# Side-chain swaps in a minibinder against a Fusobacterium MORN repeat protein

The site on this Fusobacterium MORN repeat protein mixes aromatic and aliphatic side chains with charges of both signs, spread across strands and loops. A binder must cover nonpolar surface without stranding the neighbouring charges away from water. The starting design is a helical minibinder of 91 residues. All structures and binding effects described here are computed, not measured.

Target sequence: MSELQIVRKKIQGDFFLEKSYKKGKLFYEALIYKDDYIGINYGYLEDELREETYINDNRIGMVIVNEKDKIYICTLDEKRREVGITVTYHNKSGRLAHEIDYLDDICMATNRIYKDSFIKNAPLIKNLEKRENINKKYCKKYYEFKHKKNILRIEKIYCKKTGKRVDFKAYKNNKLYGFREVRDDNGNIILRGSYLNNKKIGIWHEYENNKVKIKVAFDENEKFSGIYREFFPNGNIKEEKYYFQGKEIKANEK

Starting binder sequence: SRELKKQMKRKLSPIVLLKKDEFKDASSSELNKKEVMIDRLIEETDAERSLKHFQKFVKKAKKVKTSEEFIEALEEIIKDLKELKEEEEKQ

Predicted complex (target, then binder):
Amino acid sequence: MSELQIVRKKIQGDFFLEKSYKKGKLFYEALIYKDDYIGINYGYLEDELREETYINDNRIGMVIVNEKDKIYICTLDEKRREVGITVTYHNKSGRLAHEIDYLDDICMATNRIYKDSFIKNAPLIKNLEKRENINKKYCKKYYEFKHKKNILRIEKIYCKKTGKRVDFKAYKNNKLYGFREVRDDNGNIILRGSYLNNKKIGIWHEYENNKVKIKVAFDENEKFSGIYREFFPNGNIKEEKYYFQGKEIKANEK
Amino acid sequence: SRELKKQMKRKLSPIVLLKKDEFKDASSSELNKKEVMIDRLIEETDAERSLKHFQKFVKKAKKVKTSEEFIEALEEIIKDLKELKEEEEKQ
């Protein structure tokens, strides 16, 4: 704990870029407004990049943990509940290792049997999926759950020619809810992000050729918030900007 | 108070990240789930009462030597805050 050196650099007014260092290496960074975290917070461990979103100093939206061997993605709502699709992918193969589908913290379905007592008795996704032909190019796999007054729907769209999943999303009461992943017909990732009530919220990643090109967060009004980054194909930062409520915060402004 | 809750939640994430870095065998998904639960429980309970449990957690976190001990520390504060929440809901 005492080994972290915390540095805050004023950008403008009450906006600061906070960076924390462990033994001289960047460990954590975030944009600060009036002592509140806003937008994407980055955690840098030896073999892990952790990304999470803060809106009004509350963790809301997508959480991404990219480890050496796997990537874990979940979405948190305004009550800090897990919502929609939670996944783990193997990094080398890109294969789906784990899927747990949540309706307001309630595990509704899983892709495999788990030992955890809260989820071990959930229905298996493969036993629930229905298939629907959309058109000559695409088909859909889907399933629904009703719990009290809410309906959770999971929807997966596949290109028939390639067999690749081109859209992976959830709905709560016919509105986009939680994690969404879009790919082209060849399986290349185009975007990843989260929704609450049809609105983009928290972390969104845009991709080109399976490599992240843009990382940005959206606030509760679908405006850019926090650290915005564009990347070169090699992963180096090409451009970095800071936003609050959709407006860029520049160091030369009073 | 809201300020106390903010301070506790703000300190929690760096602690979890530091311990994940120290104990490389710890599951990031498991740690994240416990961190999220603590964050939620702090928000849902009285700030001053939650602070006592959080300070106890911080002290324990400094002393743990293994990932198992750190997970136990996380589970202990989760249990304490759940009990506090239940007590407050009965009032």
């Amino acid at each position: 704990m005492s080994e972290l050196q915390i540095v805050r650099k004023k950008i403008q007014g009450d906006f600061f870029l906070e960076k924390s260092y462990k033994k001289g290496k960047l460990f954590y960074e975030a944009l600060i407004y009036k002592d509140d975290y806003i937008g994407i917070n980055y955690g840098y461990l030896e073999d892990e990049l952790r990304e999470e979103t803060y809106i009004n100093d509350n963790r809301i939206g997508m959480v991404i943990v990219n480890e050496k061997d796997k990537i874990y993605i979940c979405t948190l709502d305004e009550k800090r509940r897990e919502v929609g699709i939670t996944v783990t992918y193997h990094n080398k193969s890109g294969r789906l290792a784990h899927e747990i589908d949540y309706l307001d913290d309630i595990c509704m379905a899983t892709n495999r049997i788990y030992k955890d007592s809260f989820i071990k008795n959930a229905p298996l996704i493969k036993n629930l999926e229905k298939r629907e032909n959309i058109n000559k190019k695409y088909c859909k796999k889907y399933y629904e759950f009703k719990h009290k007054k809410n309906i959770l729907r999971i929807e997966k769209i596949y290109c028939k020619k390639t067999g690749k999943r081109v859209d992976f999303k959830a709905y709560k009461n016919n509105k986009l809810y939680g994690f969404r992943e879009v790919r082209d017909d060849n399986g290349n990732i185009i975007l990843r992000g989260s929704y609450l009530n049809n609105k983009k919220i928290g972390i969104w990643h845009e991709y080109e050729n399976n490599k992240v090109k843009i990382k940005v967060a959206f606030d509760e009004n679908e405006k850019f918030s926090g650290i915005y980054r564009e990347f070169f194909p090699n992963g180096n930062i090409k451009e970095e900007k800071y936003y609050f409520q959709g407006k860029e915060i520049k160091a030369n402004e009073k | 108070s809201r300020e106390l809750k903010k301070q506790m939640k703000r300190k929690l994430s760096p602690i979890v990240l530091l311990k994940k870095d120290e104990f490389k065998d710890a599951s990031s998904s498991e740690l994240n789930k416990k961190e999220v639960m603590i964050d939620r429980l702090i928000e849902e309970t009285d700030a001053e009462r939650s602070l006592k449990h959080f300070q106890k957690f911080v002290k324990k976190a400094k002393k743990v030597k293994t990932s198992e001990e750190f997970i136990e520390a996380l589970e202990e504060i989760i249990k304490d805050l759940k009990e506090l929440k239940e007590e407050e809901e009965k009032q």

Each variant is built on, and compared with, the best design so far, called the working design.

## E43D

Binder E43, in helix 2, lies against target R80 and forms a salt bridge with it. Predicted affinity is about level after E43D, and the swap is not kept. The shorter aspartate preserves the bridge, although binder positions 39, 40 and 43 stop packing against that arginine.

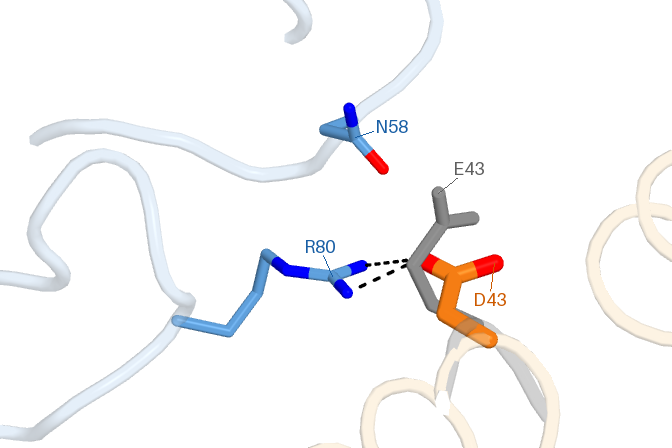
E43D near target N58 and R80, with the old side chain gray, the new one orange and target residues blue. Here and below, any dashes link polar atoms that lie close in one sampled model; the text goes by what most predictions agree on, which may be fewer bonds.

## R10F

Binder R10, in helix 1, pairs with target D35, hydrogen bonds to its backbone and rests on Y37, close to the like charge of target R8. R10F may make the binder less potent and is set aside. The model cannot place this variant reliably, but phenylalanine can supply neither polar interaction, which plausibly explains the loss.

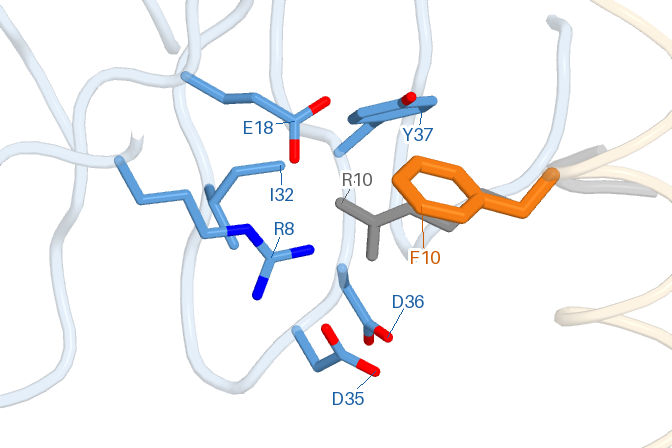
R10F, laid onto the working design's pose, near target R8, D35 and Y37.

## L17K

Binder L17, in helix 1, nestles among target F27, Y28, L45 and R50. Against the working design, L17K is predicted to lose heavily on binding, so leucine stays. No dependable bound structure emerges. Burying a positive charge in a largely nonpolar patch, beside an arginine, is the likely penalty.

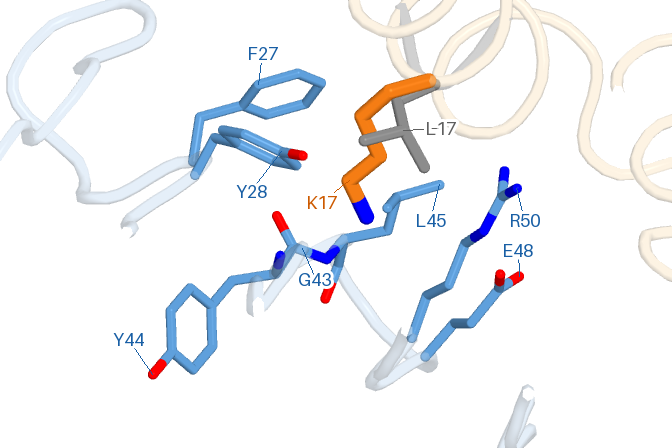
L17K, laid onto the working design's pose, among target F27, Y28, L45 and R50.

## S28N and A61R

Binder S28, in helix 2, hydrogen bonds to target E48 and E67 and touches V65, while binder A61, in helix 3, has no stable target contact. Introducing S28N and A61R sharply lowers predicted affinity, and both are dropped. The binding geometry is uncertain. Asparagine may crowd a space suited to serine, or arginine may disturb the binder itself, but the pair cannot be separated.

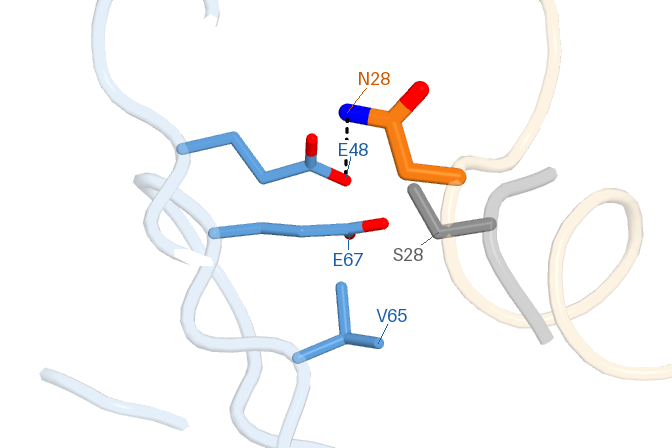
S28N beside target E48, V65 and E67.

## R10K

This swap keeps the positive charge with which binder R10 meets target D35, next to Y37. Were the binder to take on R10K, the expected result would be weaker binding, so arginine remains. The variant has no trustworthy pose. Charge alone seems insufficient, perhaps because arginine's flat guanidinium group offers hydrogen bonds and packing that lysine cannot match.

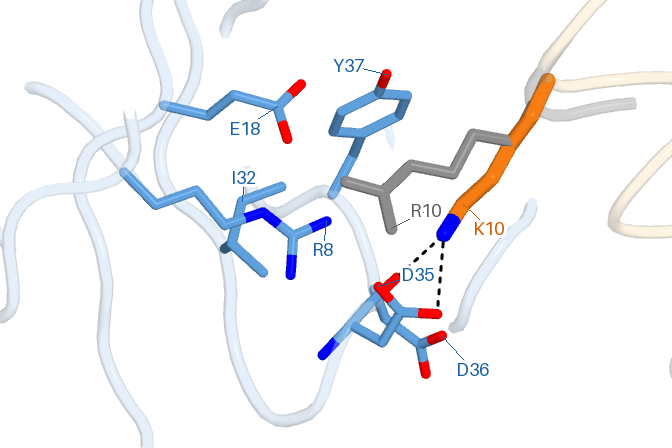
R10K near target R8, D35 and Y37.

## P14F and S29T

Binder P14, in helix 1, makes no consistent target contact, and binder S29, in helix 2, touches target Y72. Once P14F and S29T are introduced, the modelled interaction strengthens, and both join the working design. Binder F14 packs against target M1, L4 and Y28, while T29 keeps the tyrosine contact. Elsewhere, binder R2 gains a salt bridge to target D36, and binder S28 loses touch with target V65. Added nonpolar burial and removal of a helix-straining proline are plausible causes, though neither swap is tested alone.

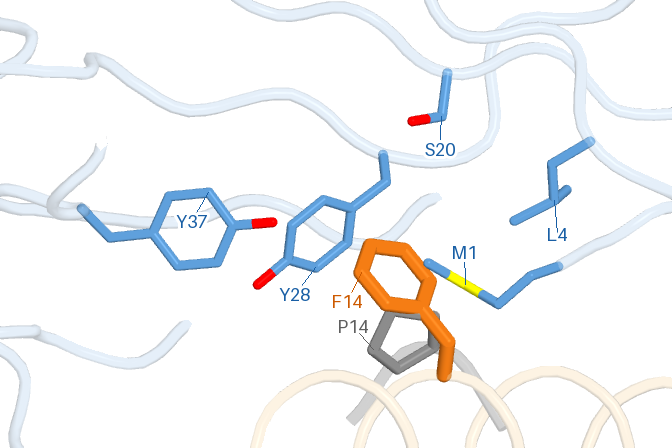
P14F near target M1, L4 and Y28.

## E43L

Binder E43 offers target R80 both packing and an opposite charge. Predicted affinity rises with E43L, which is carried forward. Leucine packs against the arginine without a salt bridge. Binder K33 also gains a hydrogen bond to target Y102, while binder K20 loses its bridge to target E48. Covering the arginine's hydrocarbon stem may be worth more than the ion pair that glutamate or aspartate provides.

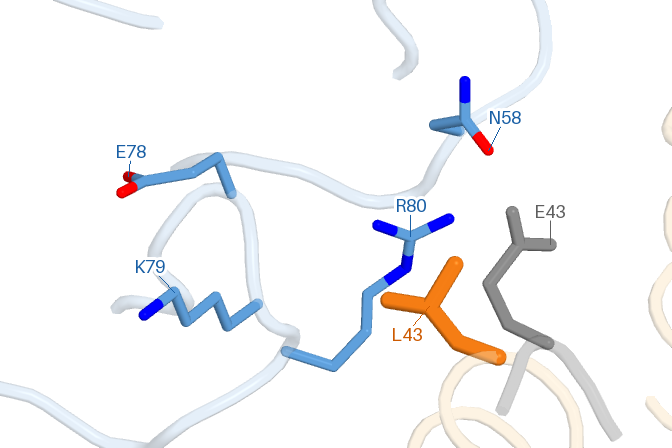
E43L beside target K79 and R80.

## N32F

Binder N32, in helix 2, hydrogen bonds to target R59. N32F is predicted to make the binder far more potent, and it enters the working design. The ring settles against target R50, V63, V65 and Y72, probably covering a hydrophobic patch on the strands that asparagine leaves unused. Other contacts shift too: binder T29 gains a backbone hydrogen bond to target E67, binder K20 regains its bridge, and binder D21 and K24 lose some contact with target E46.

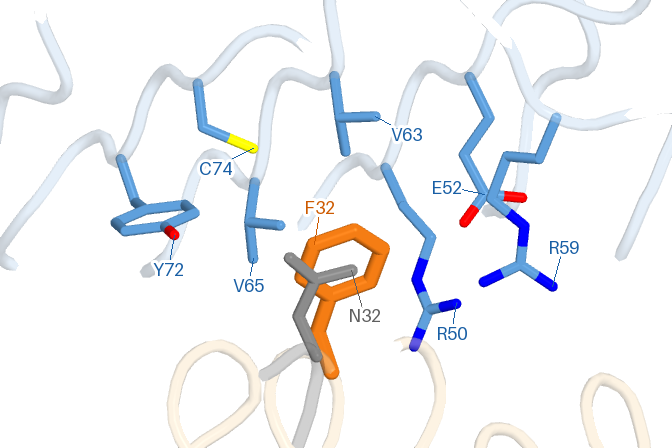
N32F among target R50, V63, V65 and Y72.

## K82E

Binder K82, in helix 4, only grazes target F118. Against the working design, K82E likely ties on computed binding and is not adopted. Glutamate finds no lasting partner, suggesting that this position is too peripheral for its charge to matter.

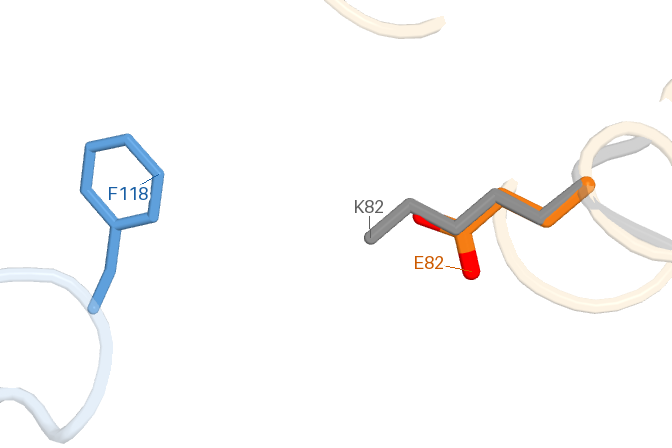
K82E near target F118.

## F14P and L18M

In helix 1, binder F14 contacts target M1, L4, F27 and Y28, and binder L18 contacts target E3, L4, K22 and F27. Introducing F14P and L18M decreases predicted affinity, so neither is kept. Proline merely brushes target L4 and F27, and methionine packs against only those residues. Because binder T29 is still present, the result fits a useful role for the aromatic ring, although methionine may share the blame.

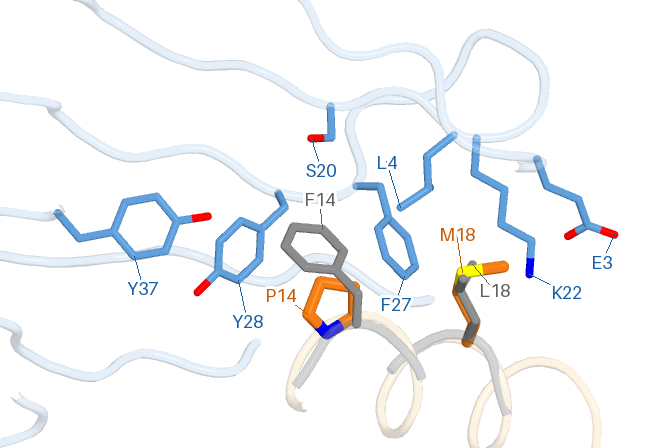
L18M and F14P near target L4, K22, F27 and Y28.

## K9V

Binder K9, in helix 1, lies against target Y54 and D57, bonding to the latter's carboxylate and backbone, with target R80 nearby. Were the binder to take on K9V, little change in binding would be expected, and lysine stays. Valine makes only glancing contact with target R59. The lost contacts do not explain the tie, though relief of repulsion from target R80 might offset them.

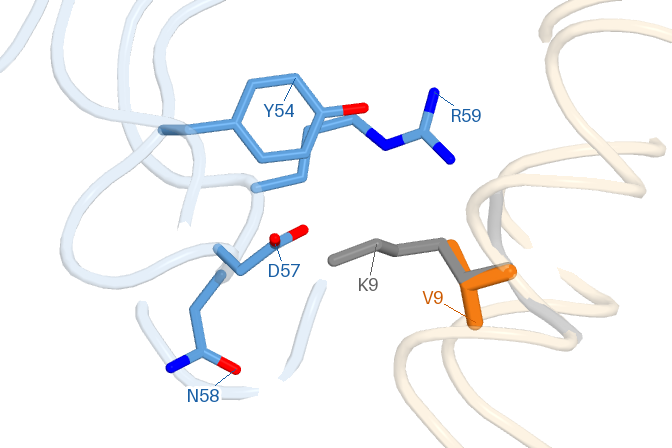
K9V near target Y54, D57 and R59.

## R10W

Binder R10 now bridges to both target D35 and D57 while resting on Y37. Once R10W is introduced, the modelled interaction weakens, and the swap is discarded. Tryptophan packs against target Y37 and Y54 but gives up the polar contacts, and binder K6 also loses its hold on target D35. Together with the phenylalanine and lysine results, this suggests that the acidic loops favor arginine's combination of charge and hydrogen-bond geometry.

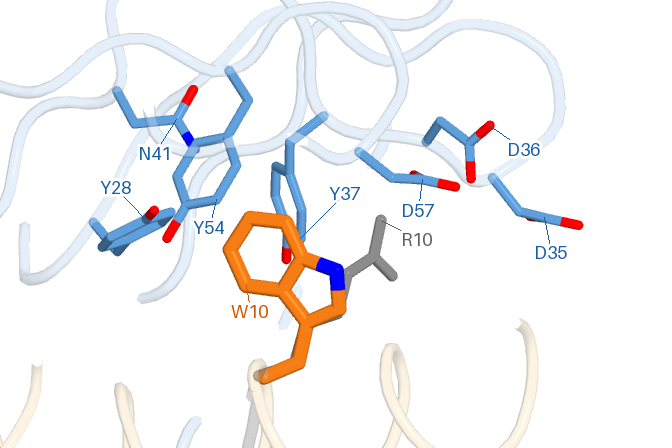
R10W among target D35, Y37, Y54 and D57.

## K6H and V36I

Binder K6, in helix 1, forms salt bridges with target D35 and D36 and touches D57, while binder V36, in helix 2, touches target L76. Predicted affinity falls with K6H and V36I, and the working design stands. Histidine hydrogen bonds to target D57 but makes neither bridge, and binder R10 loses its bridge to target D35. Isoleucine adds contact with target R59 and R80. Weakened charge pairing is a likely cause, although crowding by isoleucine cannot be excluded.

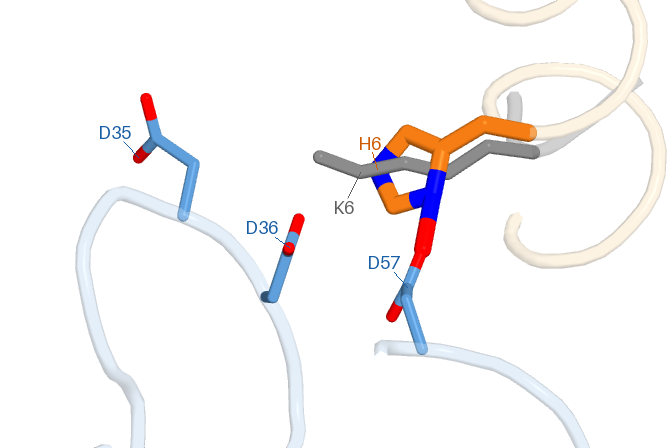
K6H beside target D35, D36 and D57.

## D21E

Binder D21, in helix 1, packs against target K22 and L45 and forms a salt bridge with the lysine. D21E is expected to leave the binder about equally potent and is not retained. Glutamate loses the packing but keeps the bridge, so charge may matter more here than length.

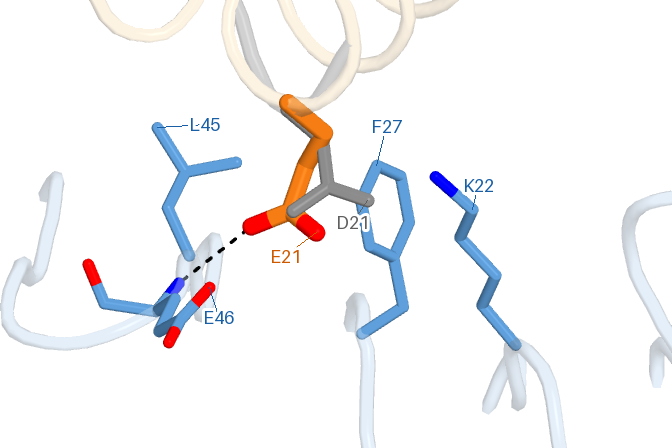
D21E near target K22 and L45.

## K9N and K20H

In helix 1, binder K9 engages target Y54 and D57, while binder K20 lies on target L45 and pairs with E48. Against the working design, K9N with K20H likely loses on computed binding, and both lysines remain. Asparagine hydrogen bonds to target R59. Histidine still touches target L45 but replaces the E48 salt bridge with a hydrogen bond. The tolerance of valine at binder position 9 points toward K20H as the cause, without isolating it.

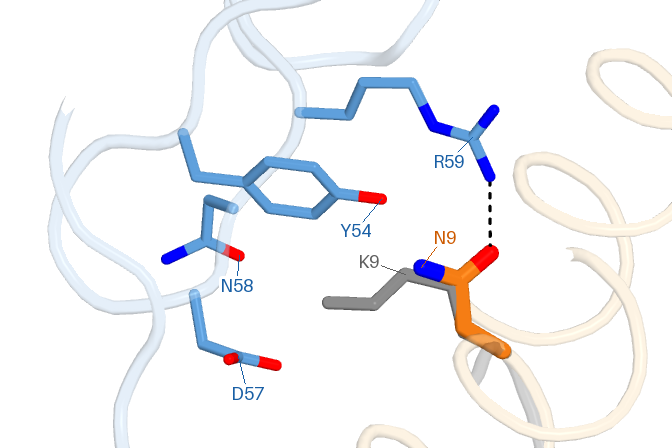
K9N near target Y54, D57 and R59.

## The design with P14F, S29T, N32F and E43L

The best design overall carries these four swaps. It is predicted to bind far better than the start, with a confidently modelled interface.

Final binder sequence: SRELKKQMKRKLSFIVLLKKDEFKDASSTELFKKEVMIDRLILETDAERSLKHFQKFVKKAKKVKTSEEFIEALEEIIKDLKELKEEEEKQ

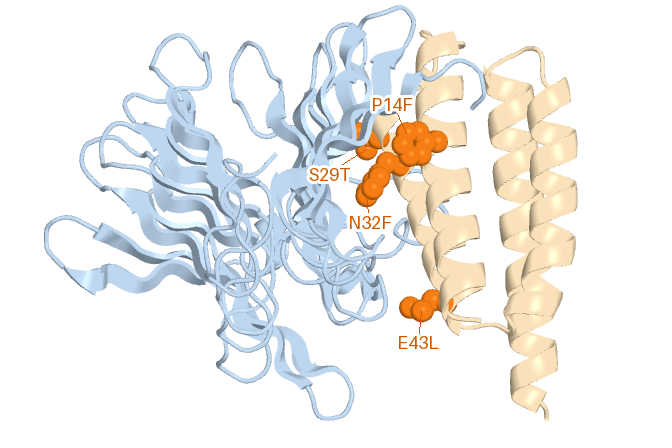
The final complex, with the target pale blue, the binder pale orange and side chains that differ from the start as orange spheres.

## What the target wants from a binder

The predictions favor nonpolar anchors along binder helices 1 and 2. Phenylalanine at position 32, against target V63, V65 and Y72, has the strongest support. Leucine at 17 and probably phenylalanine at 14 suit the patch around target F27 and Y28, and leucine at 43 suits the flank of target R80.

Around these anchors, the predictions favor matched charges: arginine at binder position 10 for target D35 and D57 and, less certainly, lysines at binder positions 6 and 20. Either acid serves at 21, and a small hydrogen-bonding residue appears safest at 28. Positions 9 and 82 tolerate the single swaps tried. The changes to avoid are a buried charge at 17, replacement of arginine at 10 and, on evidence from paired swaps only, proline at 14, histidine at 6 or 20, and extra bulk at 28.